The target was a Brix domain-containing protein from Candidatus Micrarchaeota.

Target sequence: MAVYITTSKNPSQKTKTLCKAFSKLLPGSLSENRGRKGIEQIFMRAKLLGKSRVMLVYETDSLPSRICFMKIKAHSWEWAGAEIAISKFRVFRIPAELPDEIAANGPRGKEFDVLFDFDKPEGEDFIELRCERKNLSFIHRGKKLMELVL

Starting minibinder sequence: VSEEDFRFLFLYLLSEYAQEQGIEIEDGDAEDMRARRQSRRSEAAHRKHRQELARRLKAKLSPDEVQAILAEAVRAAQ

Predicted structure:
């Protein structure tokens, strides 16, 4: 699993904060400024970096509101059919040291496992993505690291 | 290196250079939404779109700039 994270053009600071938090919580991920890139340039960048997914954070009224995904193929890309609608998010304390594995669980766990393209954990120490109907929570050893209200 | 892989690399290098020069390649959110509506393009349609994009970028650059980028792509393909 490897996700390339970027935004709509000219993102707000709140969106940048969310993307930075995602880059700390999604193993193998990388967040970069959008700059002047169109969709084709984003695809090319992510493919050359060896990423399997692009995660694009879009805004409404300068607040992150929608996360869209691209599936990277050898010579093409496609939008994933599902996206994540966000009403708000909160970042808690994210430790500098975290495991390099993540697993989705909860009622919507399979949906997000597919969307993020998670690998199955090989170890016992991993970040939990708790996927509820209206809430996504990143948790490690019982401590909430980030929460998105859907 | 296949011809398709070379064209991908050349387009990437053209795009990186254009971005460094401040040349607008595509509109942001409006183009994203149009691309989303066309998310099930065939491989041939993707190739055609990339070829058209390369042509548009080359038209906005000098021949010397295009030649330098082409030379870089040839070196990177080796």
């Amino acid at each position: 699993m490897a996700v390339y994270i970027t935004t709509s053009k000219n993102p707000s600071q709140k969106t940048k904060t969310l993307c930075k938090a995602f880059s700390k919580l999604l193993p193998g991920s990388l967040s970069e400024n959008r700059g002047r890139k169109g969709i084709e340039q984003i695809f090319m960048r992510a493919k050359l970096l060896g990423k399997s997914r692009v995660m694009l954070v879009y805004e409404t009224d300068s607040l992150p509101s929608r996360i869209c995904f691209m599936k990277i193929k050898a010579h093409s890309w496609e939008w994933a059919g599902a996206e994540i609608a966000i009403s708000k998010f909160r970042v808690f304390r994210i430790p500098a040291e975290l495991p390099d594995e993540i697993a989705a669980n909860g009622p919507r766990g399979k949906e997000f496992d597919v969307l993020f393209d998670f690998d199955k954990p090989e170890g016992e120490d991993f970040i939990e993505l708790r996927c509820e109907r209206k809430n996504l929570s990143f948790i490690h050893r019982g401590k909430k690291l980030m929460e998105l209200v859907l | 290196v296949s011809e398709e892989d070379f064209r991908f690399l050349f387009l990437y290098l053209l795009s990186e250079y254009a971005q460094e020069q401040g040349i607008e390649i595509e509109d942001g959110d409006a183009e994203d939404m149009r691309a989303r509506r066309q998310s099930r393009r065939s491989e041939a349609a993707h190739r055609k779109h990339r070829q058209e994009l390369a042509r548009r970028l080359k038209a906005k650059l000098s021949p010397d700039e295009v030649q330098a980028i082409l030379a870089e792509a040839v070196r990177a393909a080796q």

Every structure and binding outcome here was predicted by computation, and none was measured.

The first design made S15->T and D32->Y in the starting binder, the initial incumbent. S15, in helix 1, lay against target Q41. D32, in helix 2, formed a salt bridge with target R34, hydrogen-bonded to Y58 and touched I39. The pair was expected to hurt badly, and no reliable complex emerged. Tyrosine is bulky and cannot supply a salt bridge, a plausible cause, though the threonine may have contributed.

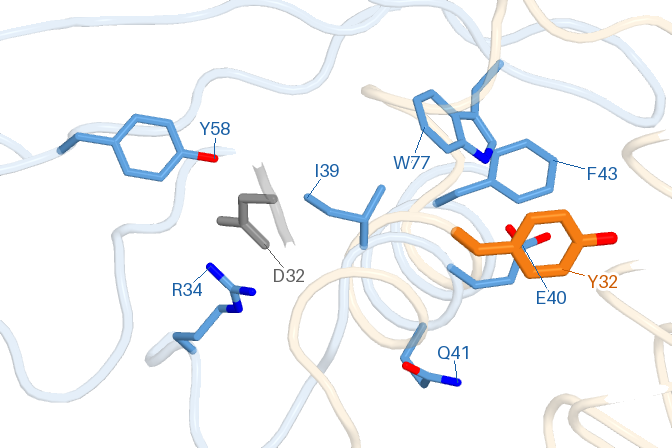
D32->Y laid onto the incumbent's pose near target R34, I39 and Y58, with the old side chain gray, the new one orange and target residues blue. Here and below, any dashes link polar atoms that lie close in one sampled model; the text counts only contacts that most of the models share.

Next came A35->S in helix 2, where the alanine touched target I39 and W77 and made a backbone hydrogen bond to W79. This edit was expected to help, and the design became the incumbent. The serine hydrogen-bonded to W79 without keeping the nonpolar contacts. Its hydroxyl probably offered a useful polar partner while adding little bulk.

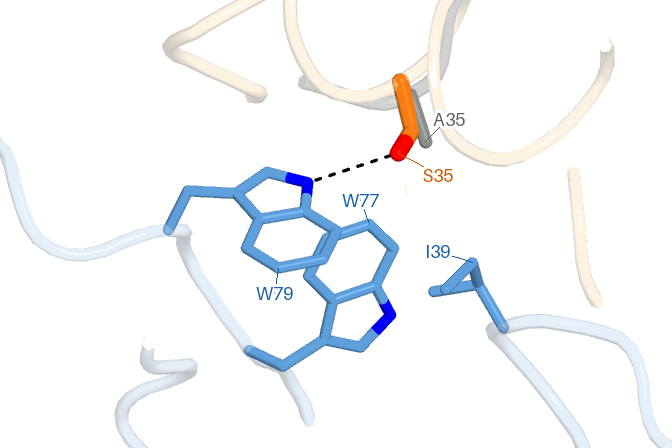
A35->S beside target I39, W77 and W79.

G22->D was combined with R36->I. The binder's loop glycine only grazed target R36, while its own R36, in helix 2, lay on target W79 and paired with E83. No real change was expected, so the incumbent stayed. D22 formed a salt bridge with target R36, I36 sat against C68 and W79, and binder D29 reached target S8 and the K9 backbone. These gains may have offset the lost bridge to E83.

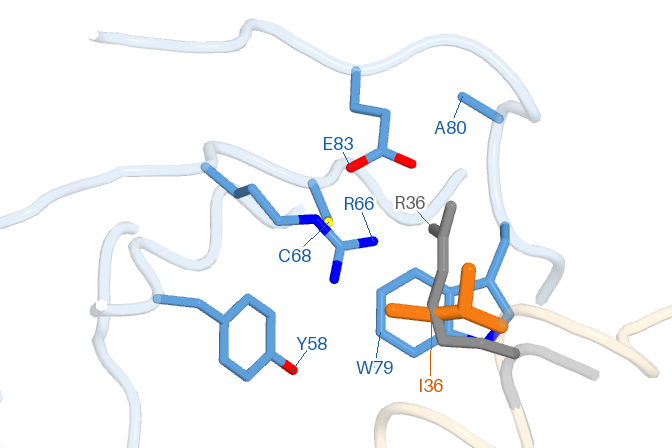
R36->I among target R66, C68, W79 and E83.

D32->E lengthened the binder acid that engaged target R34, I39 and Y58. The edit was expected to hurt. Glutamate kept all those interactions, but elsewhere binder S15 lost its hydrogen bond to target Q41 and binder L53 left target E40. Accommodating the extra methylene may have nudged the other helices out of place.

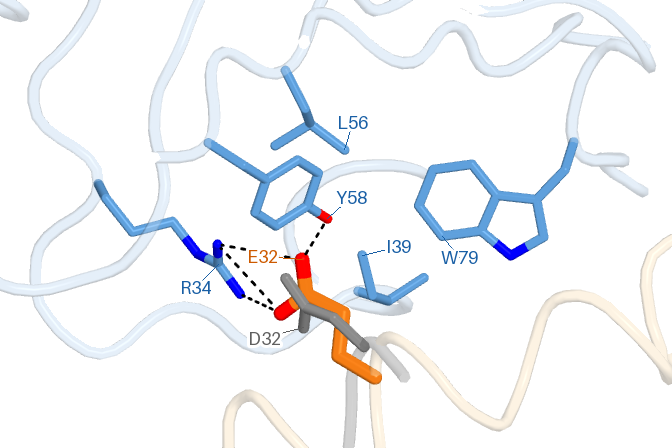
D32->E with target R34, I39 and Y58.

Another design paired L11->W in helix 1 with H49->Q in helix 3. The leucine had rested on target M44, and the histidine on target E40. Together the edits were expected to hurt. W11 still met M44, Q49 scarcely reached E40, and binder R36 picked up target C68. The large indole found no new partner and the E40 contact thinned, so either edit could have been responsible.

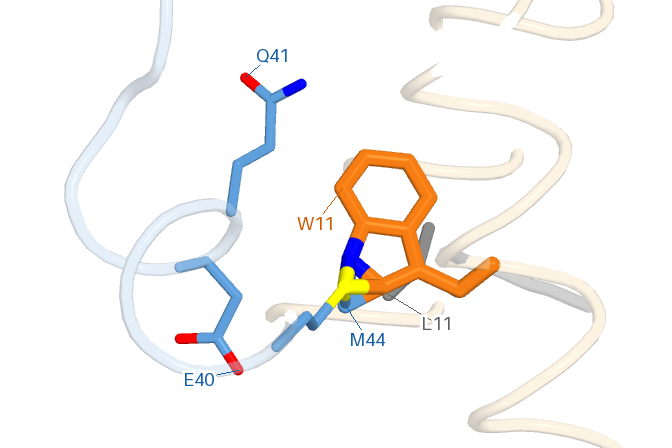
L11->W near target E40, Q41 and M44.

Y12->L and S15->H both altered helix 1. Y12 had covered target M44, R45 and L48 and hydrogen-bonded to R45, while S15 had touched and hydrogen-bonded to target Q41. The combination was expected to hurt severely, leaving the binder without a credible placement. Leucine lacks tyrosine's reach and hydroxyl, and histidine might have crowded Q41, but the effects could not be separated.

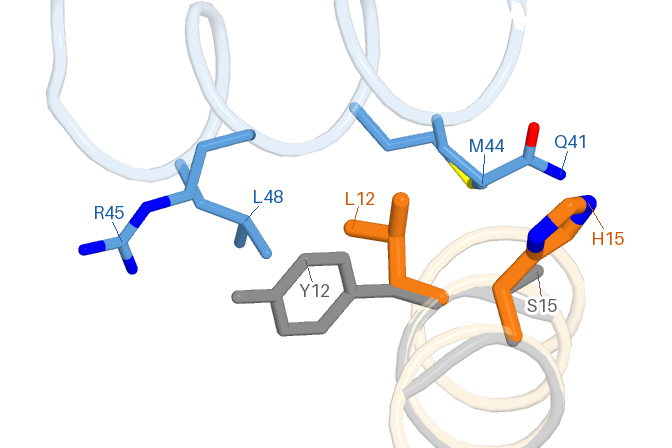
Y12->L and S15->H laid onto the incumbent's pose by target Q41, M44, R45 and L48.

E4->Y was tried with R36->H. Binder E4, early in helix 1, leaned on target H75, and binder R36 contacted target W79 and E83. These edits were expected to hurt a great deal, and the complex could not be modelled with confidence. Histidine is shorter than arginine and mostly neutral, so it probably could not hold E83, although the new tyrosine was also a suspect.

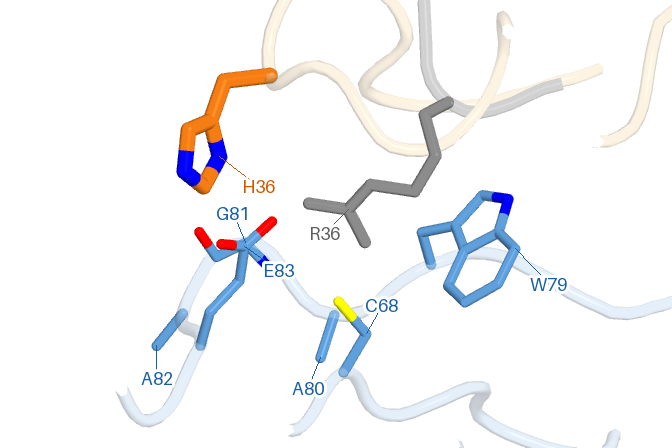
R36->H laid onto the incumbent's pose near target C68, W79 and E83.

S15->L, on its own, replaced the binder serine that touched and hydrogen-bonded to target Q41. It was expected to hurt. Leucine kept contact with Q41 but had no way to form the hydrogen bond, and binder S35 gained a contact with target I39. A larger, nonpolar side chain seemed a poor match for the space beside the glutamine.

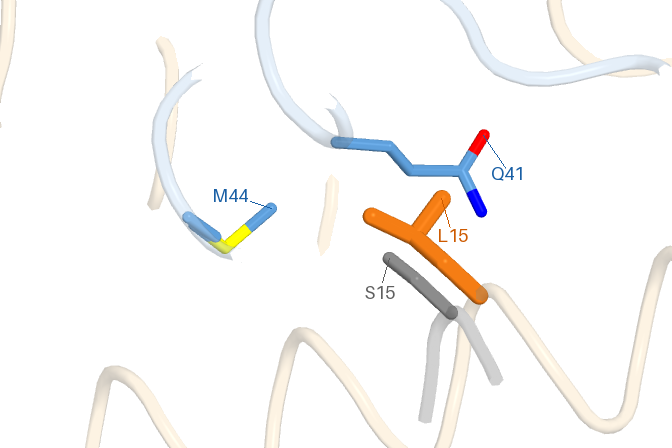
S15->L next to target Q41 and M44.

Y12->E and S35->D introduced acids into helices 1 and 2. Y12 had spanned target M44, R45 and L48, and S35 had hydrogen-bonded to target W79. The prediction was that they would hurt heavily, with no dependable binding arrangement. Both edits put charge beside nonpolar target side chains, where shedding water is costly, and either might have been enough.

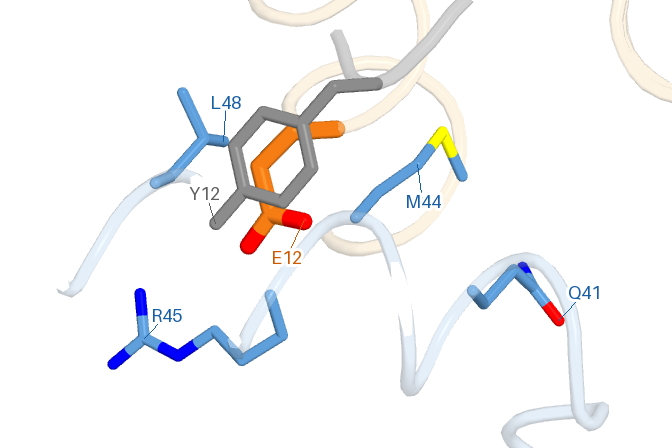
Y12->E facing target Q41, M44, R45 and L48.

Q19->N came with S39->G. Q19, in helix 1, touched target R36 and K37, whereas S39, in the loop after helix 2, had no lasting partner on the target. The pair was expected to help, and both edits passed into the new incumbent. N19 kept only the contact with target R36, and G39 stayed clear. Elsewhere, binder D29 met target S8 and hydrogen-bonded to the K9 backbone, and binder R36 reached C68. A shorter amide or a more flexible loop may have let helix 2 settle, but neither was tested alone.

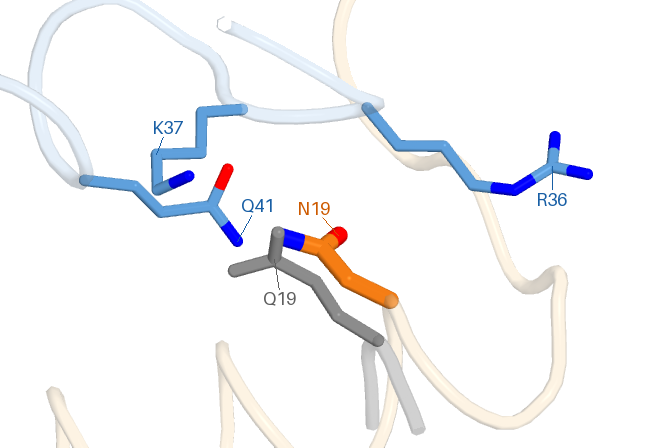
Q19->N near target R36, K37 and Q41.

The next design carried L11->V and R50->Y. L11 sat on target M44. R50, in helix 3, lay against target E40, formed a salt bridge with it and hydrogen-bonded to the H75 backbone. The edits were expected to hurt greatly. V11 stayed on M44, and Y50 turned to M44 as well, giving up the arginine's interactions. Binder H46 lost its hydrogen bond to the target W77 backbone, though it gained F43, and binder M33 gained target R66. The loss of helix 3's polar anchors was the likeliest cause, with valine's share unknown.

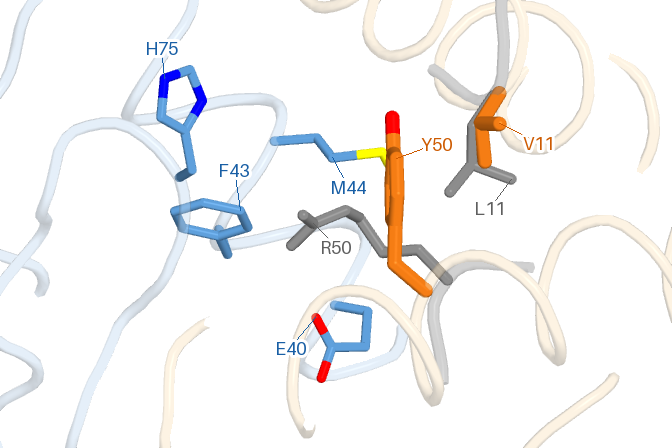
R50->Y and L11->V with target E40, F43, M44 and H75.

L11->H was joined with R36->F. L11 touched target M44, and binder R36 lay on target C68 and W79 and bridged to E83, close to the like charge of R66. This design too was expected to hurt sharply, and it yielded no trustworthy complex. A polar ring may have suited the methionine poorly, or a rigid phenyl group may not have fitted where the flexible arginine had.

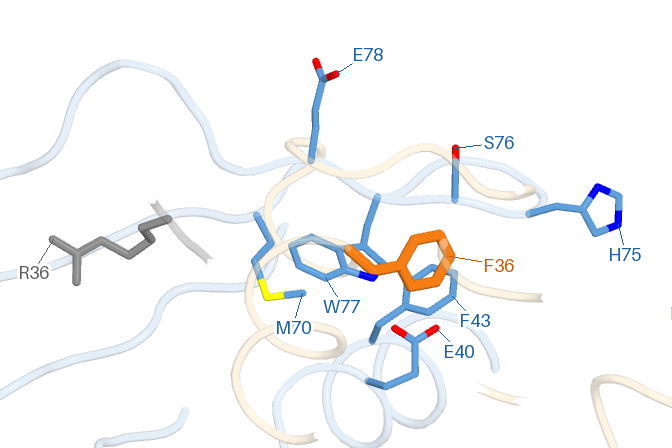
R36->F laid onto the incumbent's pose, with target F43, H75, W77 and E78 among the residues drawn.

D5->N removed the charge from a helix 1 residue that hydrogen-bonded to target H75. It was expected to make little difference and was not kept. N5 only brushed H75, but neighboring binder E4 took up a hydrogen bond to that histidine, which probably compensated.

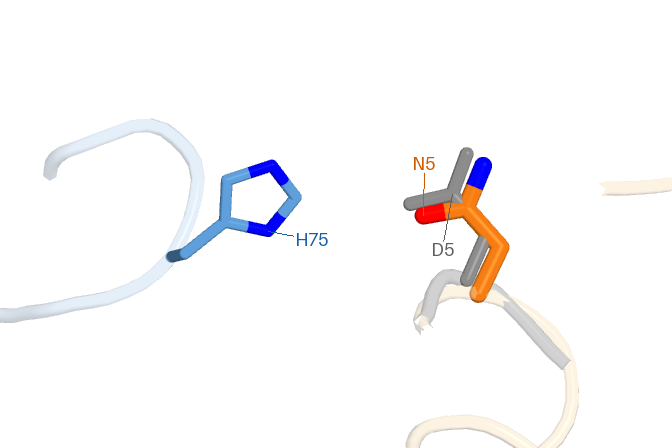
D5->N beside target H75.

E4->V was tested together with R40->Y. E4 touched target H75, and the binder's loop residue R40 lay along target E78 in a salt bridge. The two were expected to hurt. V4 retained the H75 contact, Y40 hardly met E78, and binder D29 gained target Y58. Losing the charge pair at E78 looked like the main cost, although the edits were not separated.

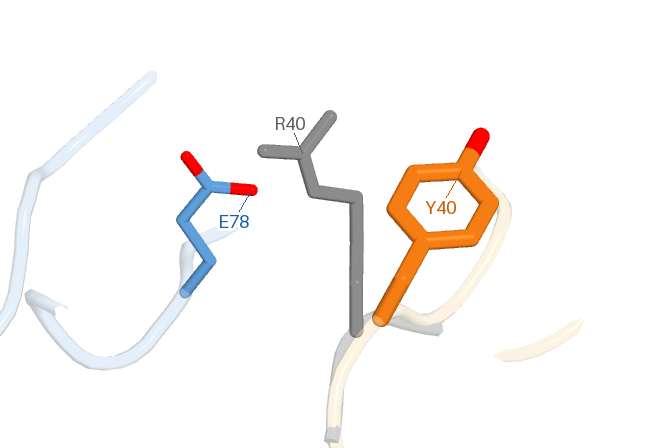
R40->Y next to target E78.

S15->L was then applied to the current incumbent, in which the serine touched target Q41 without a hydrogen bond. Once more it was expected to hurt. Leucine stayed on Q41, but the binder shifted. Its Y12 lost the hydrogen bond to target R45, E24 lost a salt bridge to K9, and E26 left G38. Binder D29, S35 and Q38 made new contacts with target I39, W79 and W77, respectively. Since the serine had no hydrogen bond to lose here, bulk was the better explanation for both leucine results.

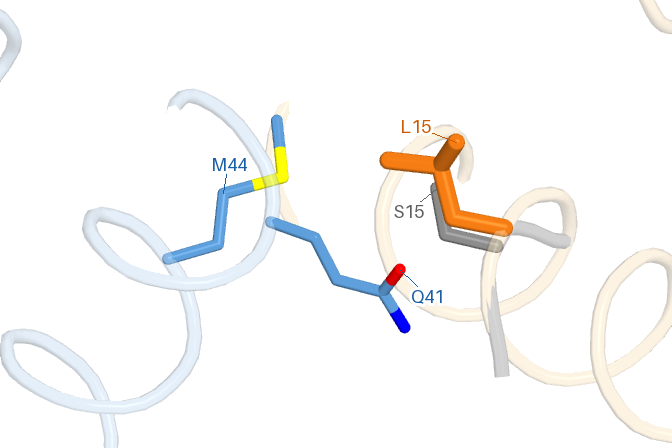
S15->L by target Q41 and M44.

H49->R changed the helix 3 histidine resting on target E40. This was expected neither to help nor to hurt, and the histidine was retained. R49 formed a salt bridge with E40. Binder R50 already paired with that glutamate, so another positive charge may have had little to add.

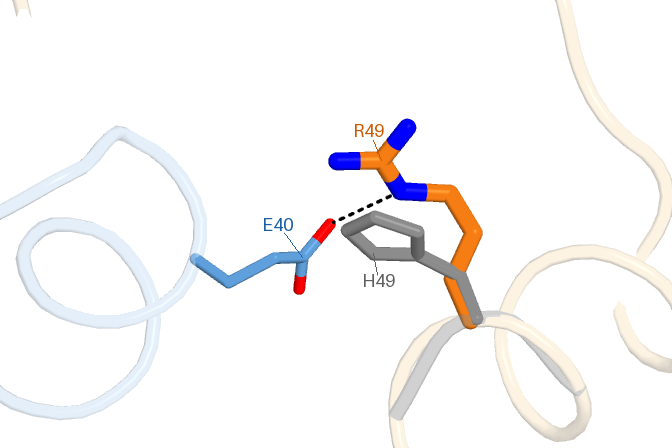
H49->R facing target E40.

E4->Q swapped the binder acid lying against target H75 for its amide. Predicted binding was essentially unchanged, as was the incumbent. Q4 touched H75 just as before, which suggested that this contact did not depend on charge.

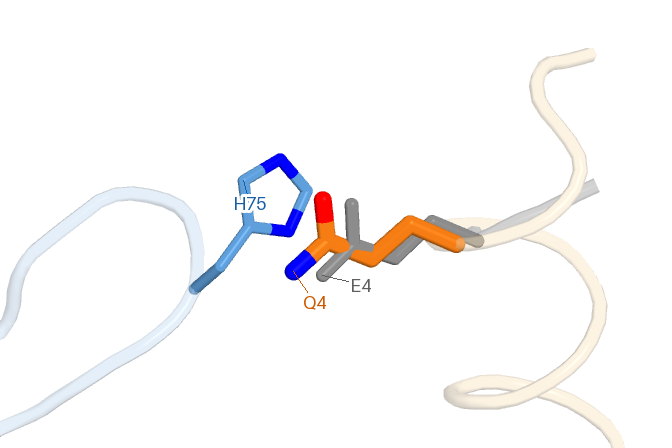
E4->Q beside target H75.

F8->I and E20->R both fell in helix 1. F8 nestled against target F43, M44, K47 and L48, while E20 made no consistent contact. The pair was expected to help substantially, and this design became the incumbent. I8 kept F43, M44 and K47 and exchanged L48 for H75, while R20 remained without a partner. Binder L9 took over L48, D5 formed a salt bridge with target K47, and E43 hydrogen-bonded to target H75. Binder Y12's hydrogen bond to R45 and E24's bridge to K9 disappeared. The smaller isoleucine may have seated helix 1 more snugly, but R20 could also have mattered, for instance through the binder's overall charge.

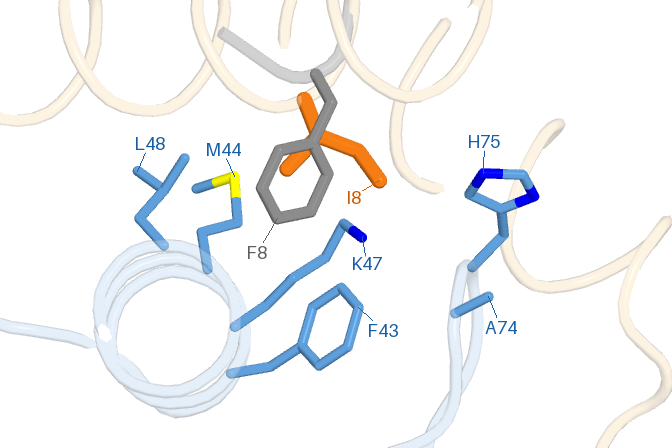
F8->I among target F43, M44, K47, L48 and H75.

That design was the best overall, with a confidently modelled interface and far better predicted binding than the start. It carried F8->I, Q19->N, E20->R, A35->S and S39->G.

Final sequence: VSEEDFRILFLYLLSEYANRQGIEIEDGDAEDMRSRRQGRRSEAAHRKHRQELARRLKAKLSPDEVQAILAEAVRAAQ

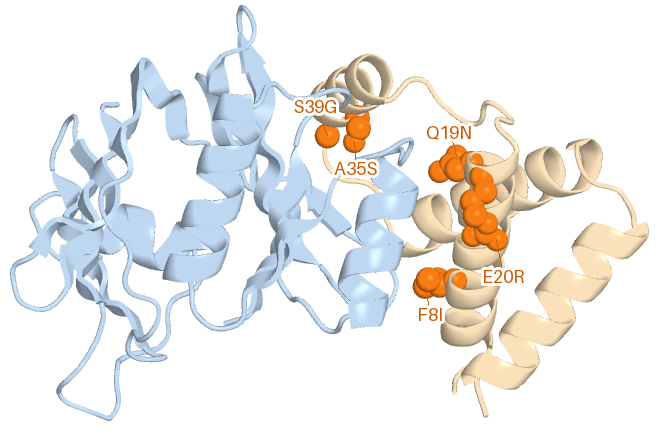
The whole final complex, with the target pale blue, the binder pale orange and the side chains that differ from the start as orange spheres.

For this target, the predictions favored a nonpolar face on binder helix 1, with I8, L9, L11 and Y12 covering target F43, M44, K47 and L48. Position 15, beside target Q41, did best as a small serine, and D5 supplied an acid for K47. In helix 2 they favored a short acid at 32 for target R34 and Y58, and serine at 35 for W79. Arginines at binder positions 36, 40 and 50 matched target E83, E78 and E40, although isoleucine at 36 was tolerated alongside G22->D. Binder H46 and R50 also held the target backbone at W77 and H75. The charges at binder positions 4, 5 and 49 mattered little where tested alone.

The clearest things to avoid were leucine at 15 and a longer acid at 32, each expected to hurt by itself. The predictions also disfavored replacing L11 or Y12, putting an acid at 35, and placing aromatic rings at 32, 36, 40 or 50, though that evidence came only from paired edits.